Designing a nanobody against an AsnC family transcriptional regulator

The starting design is a nanobody (VHH) set against a helix and neighbouring strand of an AsnC family transcriptional regulator from Aliiruegeria, possibly a single domain of that protein. Every structure and binding effect here comes from computation, and none has been measured.

Target sequence: MNNCVFVQIRCAPGTTYEVADAIALREIHSELFSTSGEYDLLLKLYVPEGADVGHYINENVACIPNVQRTLTTMTFRAF

Starting nanobody: QVQLQESGGGLVQPGGSLRLSCAASGRTISDYSMSWFRQAPGKEREFVAVAYRSGGRTFYADSVQGRFTVSRDDAKNTVYLQMNSLKPEDTAVYYCAIIAWEGDLYRPSYWGQGTQVTVSA

In silico complex, binder last:
Amino acid sequence: MNNCVFVQIRCAPGTTYEVADAIALREIHSELFSTSGEYDLLLKLYVPEGADVGHYINENVACIPNVQRTLTTMTFRAF
Amino acid sequence: QVQLQESGGGLVQPGGSLRLSCAASGRTISDYSMSWFRQAPGKEREFVAVAYRSGGRTFYADSVQGRFTVSRDDAKNTVYLQMNSLKPEDTAVYYCAIIAWEGDLYRPSYWGQGTQVTVSA
């Protein structure tokens, strides 16, 4: 089991930059991209050892103002 | 190249006020969110406030909410931190930063040198 997690984030209209800034201020991500389609941002982060993934995402990402939806993808192995 | 210069720090008694300034050169701050952080001796740097780019929106750490006000004057390329009702626990070096890409990482960047705020009886 890998502690690398991807989170797709849908933002309220016109708020994508503010959400990205809020993530940047928390300094929790390794990469952050704007994306097309249903979601606006793709966030790559490493969940701290011993932390519950779902709880960590809720407290650090889903709580950010203007985040409307998240989709978390856990990873098993990098190649 | 962007440079940030903080000023306005000093020694103040509890309950007092200070206004910090962060002047930017090399880039126009209107395209960026501007943030304030602080670092007390022996502690990690902590977030204080952000003035989001355009729209006048701001956000504050719980510890300063209601006492500090961040503002920006894009025409002067300057961001301010008005600090009221100062407490000894506000003693720290205060830094400003632009939120921007540093390589491929979007983070607070281009830190100024800091300005010392000391609150003591």
């Amino acid at each position: 089991m890998n502690n690398c997690v991807f989170v797709q984030i849908r933002c309220a209209p016109g708020t994508t930059y503010e959400v990205a800034d809020a993530i940047a201020l928390r300094e929790i991500h390794s990469e952050l991209f704007s994306t097309s389609g249903e979601y606006d941002l793709l966030l790559k982060l490493y969940v701290p050892e011993g932390a519950d993934v779902g709880h960590y995402i809720n407290e650090n990402v889903a709580c950010i103002p203007n985040v409307q939806r998240t989709l978390t993808t856990m990873t098993f192995r990098a190649f | 190249q962007v440079q940030l210069q903080e000023s306005g720090g000093g020694l103040v008694q509890p309950g007092g006020s200070l206004r910090l300034s962060c002047a930017a050169s090399g880039r126009t701050i209107s395209d960026y969110s501007m943030s304030w952080f602080r670092q007390a001796p022996g502690k990690e740097r902590e977030f204080v406030a952000v003035a989001y780019r355009s729209g006048g929106r701001t956000f504050y750490a719980d510890s300063v909410q209601g006492r500090f006000t961040v503002s920006r004057d894009d025409a002067k390329n300057t961001v301010y931190l008005q600090m009221n009702s100062l407490k000894p626990e506000d003693t720290a070096v205060y830094y400003c930063a632009i939120i921007a890409w540093e390589g491929d990482l979007y983070r607070p960047s281009y830190w100024g040198q800091g300005t010392q705020v000391t609150v003591s009886a």

Numbering runs sequentially along each chain, without an antibody scheme. The nanobody's Phe37, Phe47, Val50, Ile99 and Pro108 surround Leu25 on the target helix, while its Ser33 and Tyr106 hydrogen-bond to target Asp21. Its Arg57 forms a salt bridge with target Glu18, as do Arg45 and Arg107 with target Glu27.

Each round mutates the reference, the best nanobody so far. Mutated residues always belong to the nanobody, and the residues they touch belong to the target.

Problem. Evaluate arginine in place of Tyr52 (CDR2) with aspartate in place of Ile99 (CDR3): better, worse or equivalent? Tyr52 packs against Glu18 and Asp21, and Ile99 against Asp21 and Leu25.

Solution. A far worse binder is predicted, with no reliable pose, so the reference stays. Aspartate probably suits neither acidic Asp21 nor greasy Leu25, though arginine may share the blame.

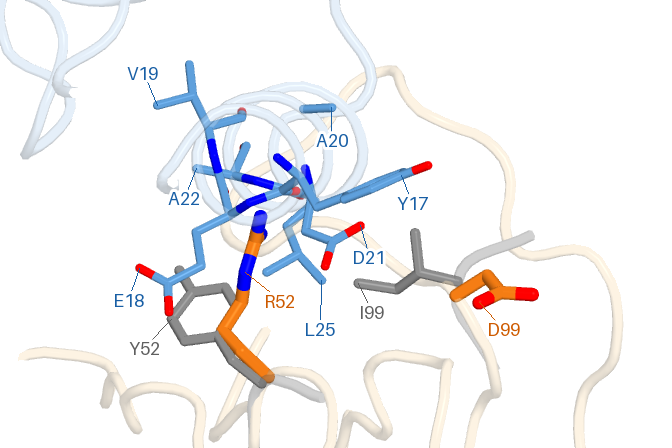
Arg52 and Asp99 overlaid on the reference pose near target Glu18, Asp21 and Leu25, with old side chains gray, new ones orange and target residues blue. In every panel, a dashed line is a polar contact in that particular model; some don't hold up in repeat predictions, and the text doesn't count them.

Problem. Does histidine in place of Tyr52, with valine in place of Leu105 (CDR3), improve complementarity? Tyr52 rests on Glu18 and Asp21, and Leu105 on His29.

Solution. Yes, predicted binding improves, and this becomes the reference. His52 keeps the packing and adds a hydrogen bond to Asp21, while Val105 lies against Ser30. The nanobody's Asp104 gains a backbone hydrogen bond with target Leu32 but nears like-charged Glu31, and Arg107 loses its salt bridge. A compact ring that donates a hydrogen bond plausibly suits Asp21, but either mutation could be responsible.

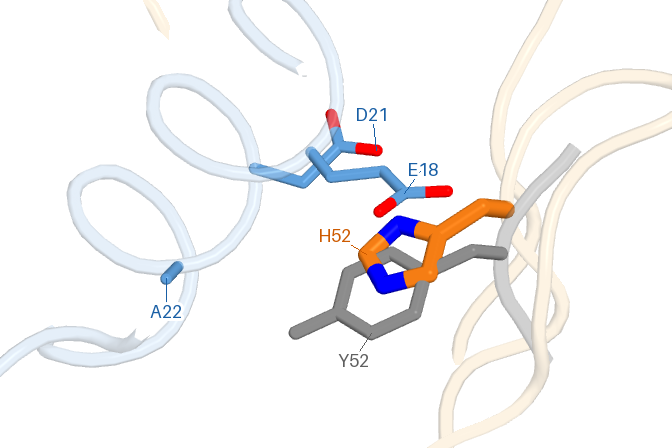
Histidine in place of Tyr52, beside target Glu18 and Asp21.

Problem. May I ask whether arginine in place of Gly56 (CDR2), with asparagine in place of Arg107 (CDR3), loosens the hold? Gly56 has no lasting contact, and Arg107 only grazes Ala24.

Solution. Yes, the predicted hold is greatly reduced, and no dependable pose emerges. Such sparse contacts do not explain the loss.

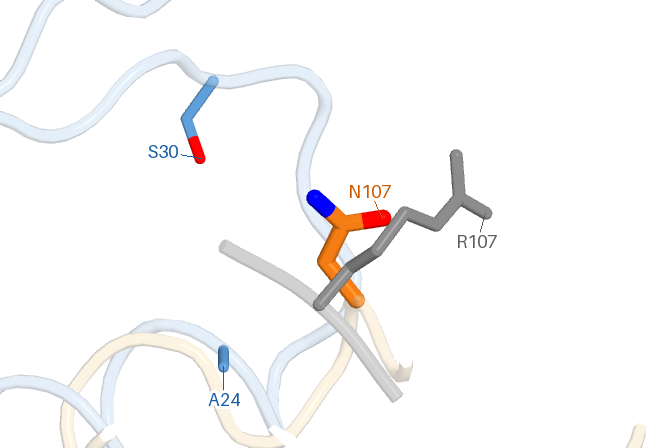
Asparagine in place of Arg107, overlaid on the reference pose near target Ala24 and Ser30.

Problem. Suppose the reference acquires threonine in place of Val105 and arginine in place of Tyr106 (CDR3): which way does binding move? Val105 touches Ser30. Tyr106 lies against Ala20, Asp21, Ala24 and Leu32, hydrogen-bonding to Asp21.

Solution. Sharply downward, by prediction, with no trustworthy pose. Arginine could pair with Asp21, but probably cannot replace a flat ring on this largely nonpolar patch. Threonine's share is unknown.

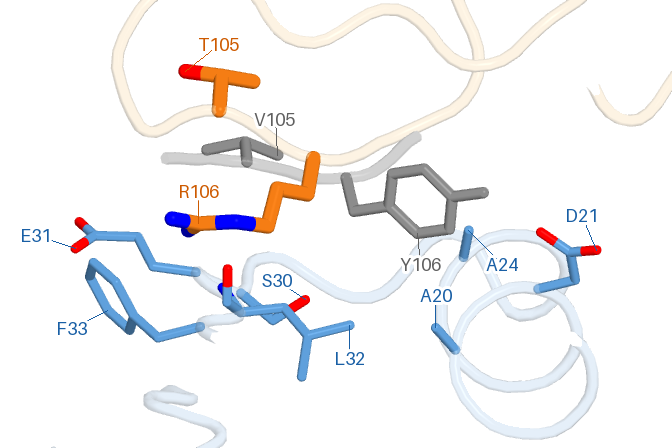
Thr105 and Arg106 overlaid on the reference pose near target Ala20, Asp21, Ser30 and Leu32.

Problem. Should we expect alanine in place of Ser33 (CDR1), with arginine in place of Gly56, to leave binding intact? Ser33 hydrogen-bonds to Asp21, while Gly56 has no regular partner.

Solution. Expect a change for the worse. Ala33 touches Asp21 but has no hydroxyl to offer it, and Arg56 finds no partner. The missing hydrogen bond is a likely cost, although replacing glycine could also strain the loop.

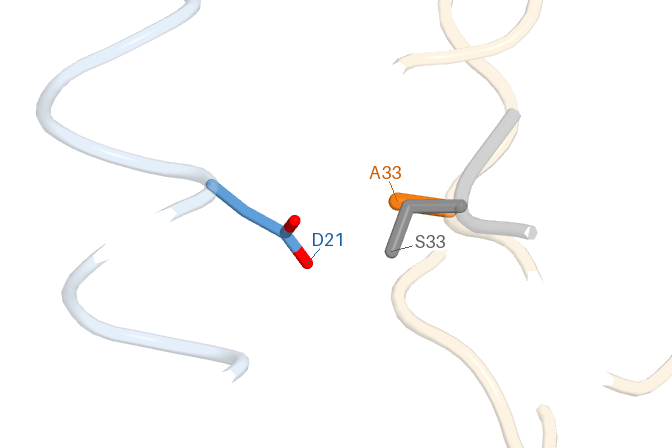
Alanine in place of Ser33, beside target Asp21.

Problem. Does serine in place of Arg57 (CDR2), with isoleucine in place of Pro108 (CDR3), do anything to binding? Arg57 makes its salt bridge to Glu18, and Pro108 now touches only Ala24.

Solution. Yes, it strengthens predicted binding, and both mutations join the reference. Ser57 hydrogen-bonds to Glu18, and Ile108 covers Ala24 and Leu25. The nanobody's Trp101 gains a hydrogen bond to target Tyr17 and packs against Ser34, while its Asp104 leaves target Glu31 and Leu32. Fuller cover of Leu25 and relief of charge repulsion may both help, but neither mutation is tested alone.

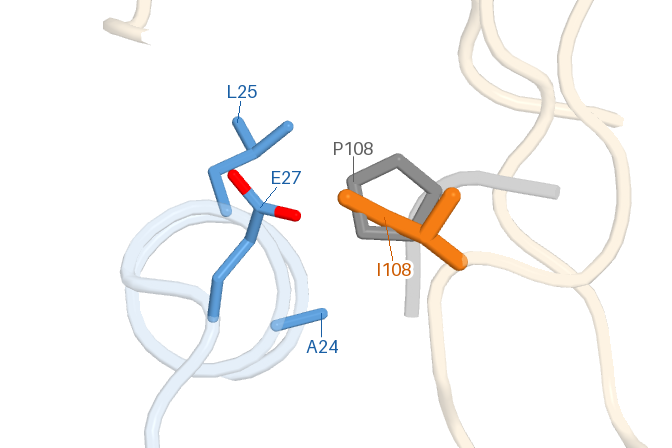
Isoleucine in place of Pro108, beside target Ala24, Leu25 and Glu27.

Problem. Evaluate tyrosine in place of Asp104 (CDR3) with asparagine in place of Val105: better, worse or equivalent? Both old residues rest on Phe33, and Val105 also on Glu31.

Solution. Far worse, as modelled. Tyr104 still meets Phe33, but Asn105 only brushes Ser30 and Glu31, and the nanobody's Trp101 loses its bond to target Tyr17. A polar amide may cover the strand less well than valine.

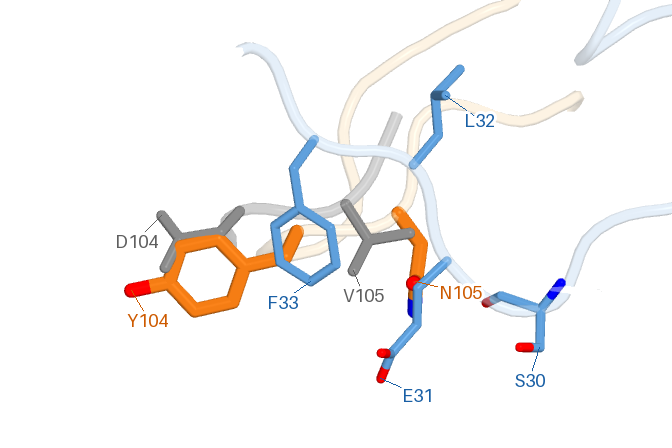
Tyr104 and Asn105 beside target Ser30, Glu31 and Phe33.

Problem. Does arginine in place of His52, with glutamine in place of Tyr106, improve complementarity? Both old residues hydrogen-bond to Asp21. Tyr106 now also packs against Tyr17, Ala20 and Leu32, and pairs with Leu32 backbone to backbone.

Solution. No, predicted binding worsens greatly, leaving no credible pose. Both replacements can donate hydrogen bonds, so the shape of the lost rings probably matters too.

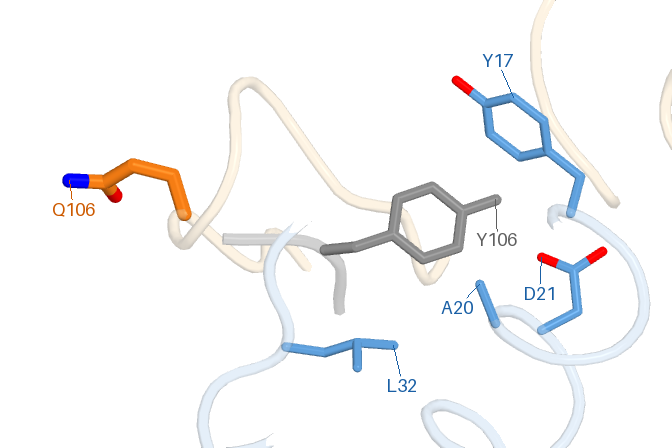
Glutamine in place of Tyr106, overlaid on the reference pose near target Tyr17, Ala20, Asp21 and Leu32.

Problem. May I ask whether tryptophan in place of Tyr106, with leucine in place of Arg107, loosens the hold? Tyr106 spans helix and strand, whereas Arg107 merely skims Ala24, Ser30 and Glu31.

Solution. Yes, the computed hold is much weaker, and the pose is uncertain. Tryptophan may be too bulky, though this is also another loss involving Arg107.

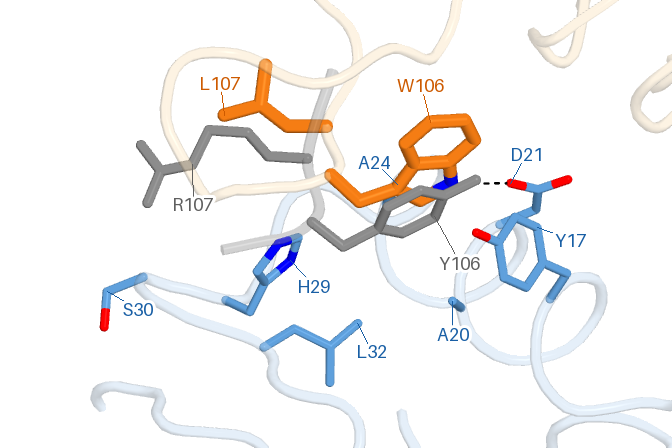
Trp106 and Leu107 near target Asp21, Ala24, Ser30 and Leu32.

Problem. Suppose the reference acquires glycine in place of Arg53 (CDR2) and tryptophan in place of Tyr106: which way does binding move? Both old residues lean on Tyr17, and Tyr106 also reaches Ala20, Asp21 and Leu32.

Solution. Far downward, the prediction says. Gly53 loses contact. Trp106 keeps Ala20 and a hydrogen bond to Asp21 but gives up Tyr17 and Leu32, and the nanobody's Trp101 leaves Tyr17 too. That hydrogen bond seems insufficient without the surrounding fit.

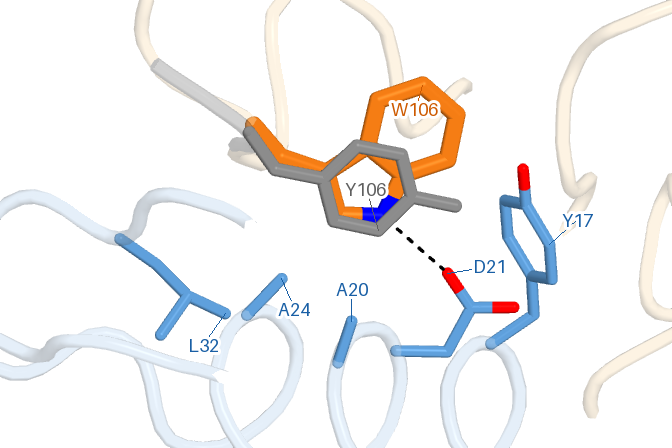
Tryptophan in place of Tyr106, among target Tyr17, Ala20, Asp21 and Leu32.

Problem. Should we expect aspartate in place of Ser57, with phenylalanine in place of Asp104, to leave binding intact? Ser57 hydrogen-bonds to Glu18, and Asp104 touches Phe33.

Solution. Expect a large change for the worse. Phe104 keeps Phe33 and gains a backbone bond to Leu32, but Asp57 brings negative charge up to Glu18, and the nanobody's Trp101 leaves target Tyr17. Repulsion is a likely contributor, though both aromatics tried at 104 also accompany losses.

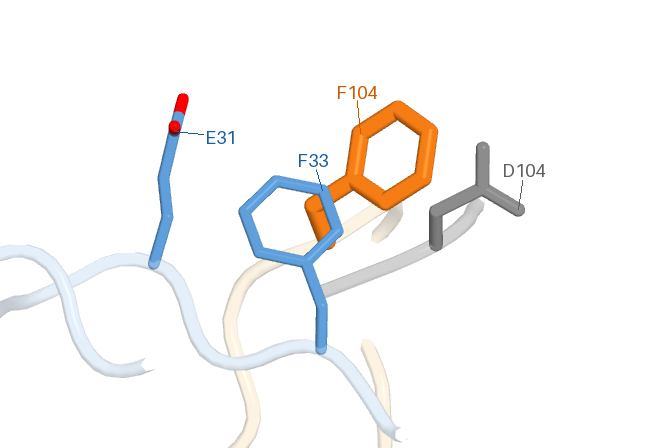
Phenylalanine in place of Asp104, beside target Glu31 and Phe33.

Problem. Does tryptophan in place of Arg53, with histidine in place of Ile99, do anything to binding? Arg53 lies on Tyr17, and Ile99 on Asp21 and Leu25.

Solution. Yes, it greatly weakens predicted binding. Yet both keep their partners, and His99 adds a hydrogen bond to Asp21, so the contacts do not explain this. Burying a polar ring beside Leu25 may be costly.

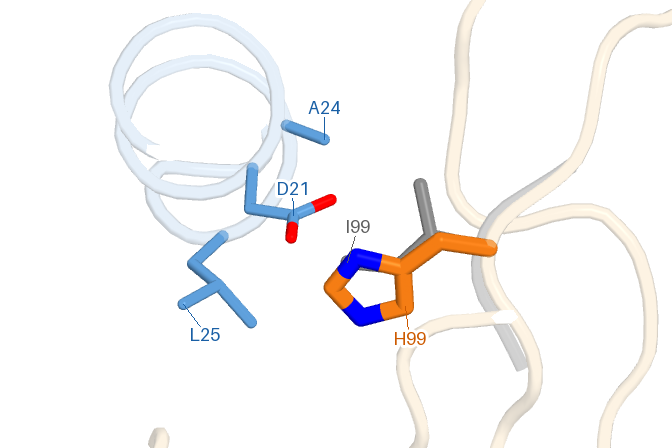
Histidine in place of Ile99, beside target Asp21, Ala24 and Leu25.

Problem. Evaluate phenylalanine in place of Val50 (CDR2) with lysine in place of His52: better, worse or equivalent? Val50 touches Leu25, while His52 rests on Glu18 and hydrogen-bonds to Asp21.

Solution. Far worse by prediction, without a convincing pose. Phenylalanine may crowd Leu25, and lysine, like arginine, may be a poor substitute for a ring despite the nearby acids.

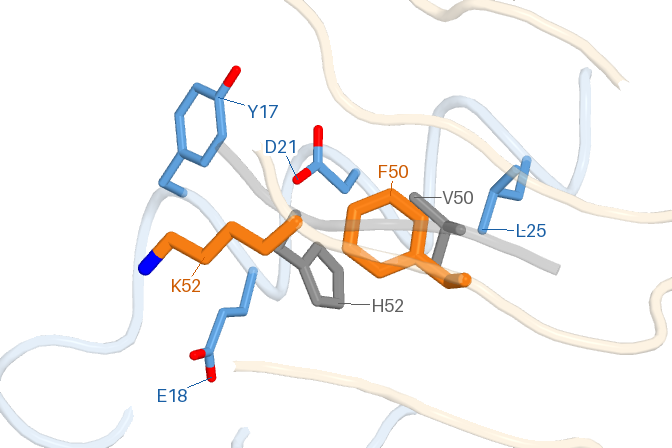
Phe50 and Lys52 overlaid on the reference pose near target Glu18, Asp21 and Leu25.

Problem. Does asparagine in place of both Ser33 and Ile99 improve complementarity? Ser33 hydrogen-bonds to Asp21, and Ile99 sits against Asp21 and Leu25.

Solution. No, modelled binding falls steeply, and no pose can be trusted. Asparagine may be too large at 33, too polar at 99, or both.

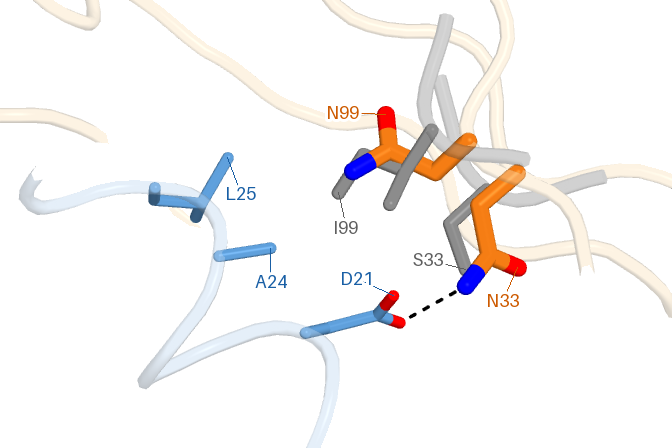
Asn33 and Asn99 overlaid on the reference pose near target Asp21 and Leu25.

Problem. May I ask whether alanine in place of Ile99, with phenylalanine in place of Ile108, loosens the hold? Both isoleucines touch Leu25, with Ile99 also on Asp21 and Ile108 on Ala24.

Solution. Yes, the predicted hold is greatly reduced. Phe108 keeps its partners, but Ala99 hardly reaches Asp21, and both it and the nanobody's Val50 lose Leu25. The nonpolar cluster probably develops a gap that phenylalanine cannot fill.

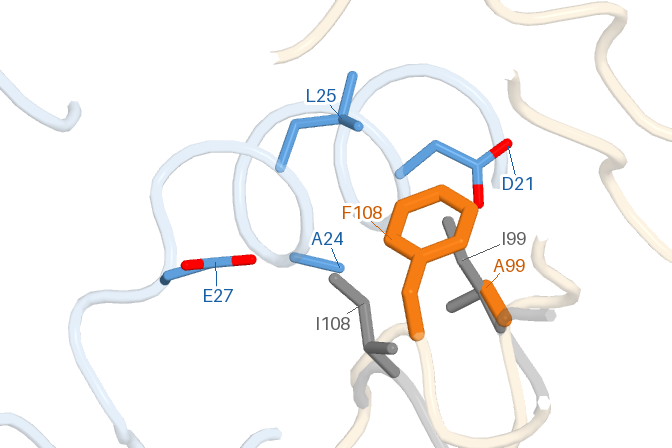
Ala99 and Phe108 beside target Asp21, Ala24 and Leu25.

Problem. Suppose the reference acquires leucine in place of both Val105 and Tyr106: which way does binding move? Val105 lies on Glu31 and Phe33, while Tyr106 links Tyr17, Ala20, Asp21 and Leu32.

Solution. Steeply downward, as computed. Leu105 keeps its contacts, but Leu106 retains only Ala20. The nanobody's Arg53 gains a salt bridge to target Asp21, apparently too little to make up for tyrosine's ring and hydroxyl.

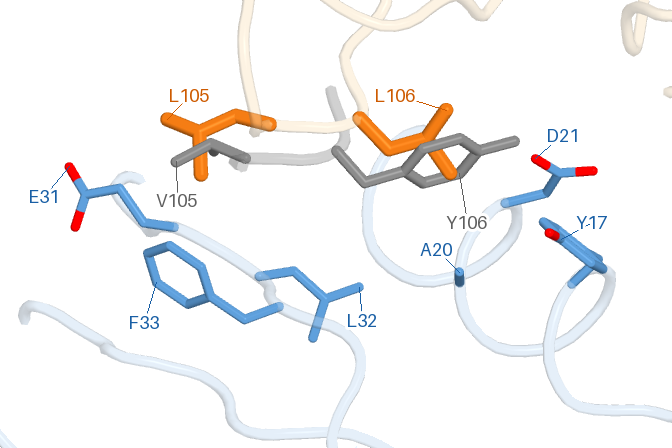
Leu105 and Leu106 near target Ala20, Asp21, Glu31 and Phe33.

The best design is therefore the reference from round six, carrying His52, Ser57, Val105 and Ile108. It is predicted to bind far better than the start, with moderate confidence in its interface.

Final nanobody: QVQLQESGGGLVQPGGSLRLSCAASGRTISDYSMSWFRQAPGKEREFVAVAHRSGGSTFYADSVQGRFTVSRDDAKNTVYLQMNSLKPEDTAVYYCAIIAWEGDVYRISYWGQGTQVTVSA

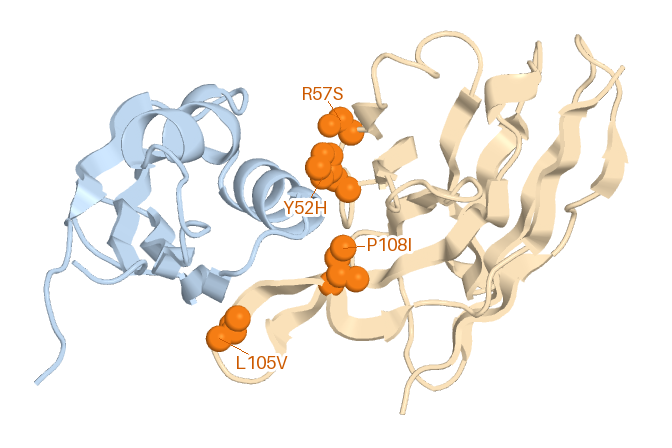
The final complex, with the target pale blue, the nanobody pale orange and side chains that differ from the start as orange spheres.

What does this target want? Since mutations come in pairs, each preference is an inference. The predictions favor snug nonpolar cover of target Leu25 by the nanobody's Phe37, Phe47, Val50, Ile99 and Ile108. For the target's acidic Asp21 and Glu18, they favor neutral hydrogen-bond donors: Ser33, His52 and Tyr106 for the first, Ser57 for the second. Tyr106 appears especially hard to replace, joining the target's helix to its strand. Around this core, the favored design keeps Trp101 and Arg53 on target Tyr17, Val105 on target Phe33, and Arg45 paired with target Glu27.

The predictions disfavor polar or tiny residues at nanobody position 99, long cationic side chains at 52, negative charge at 57, aromatics at 104, and every substitute tried for Tyr106 or Arg107.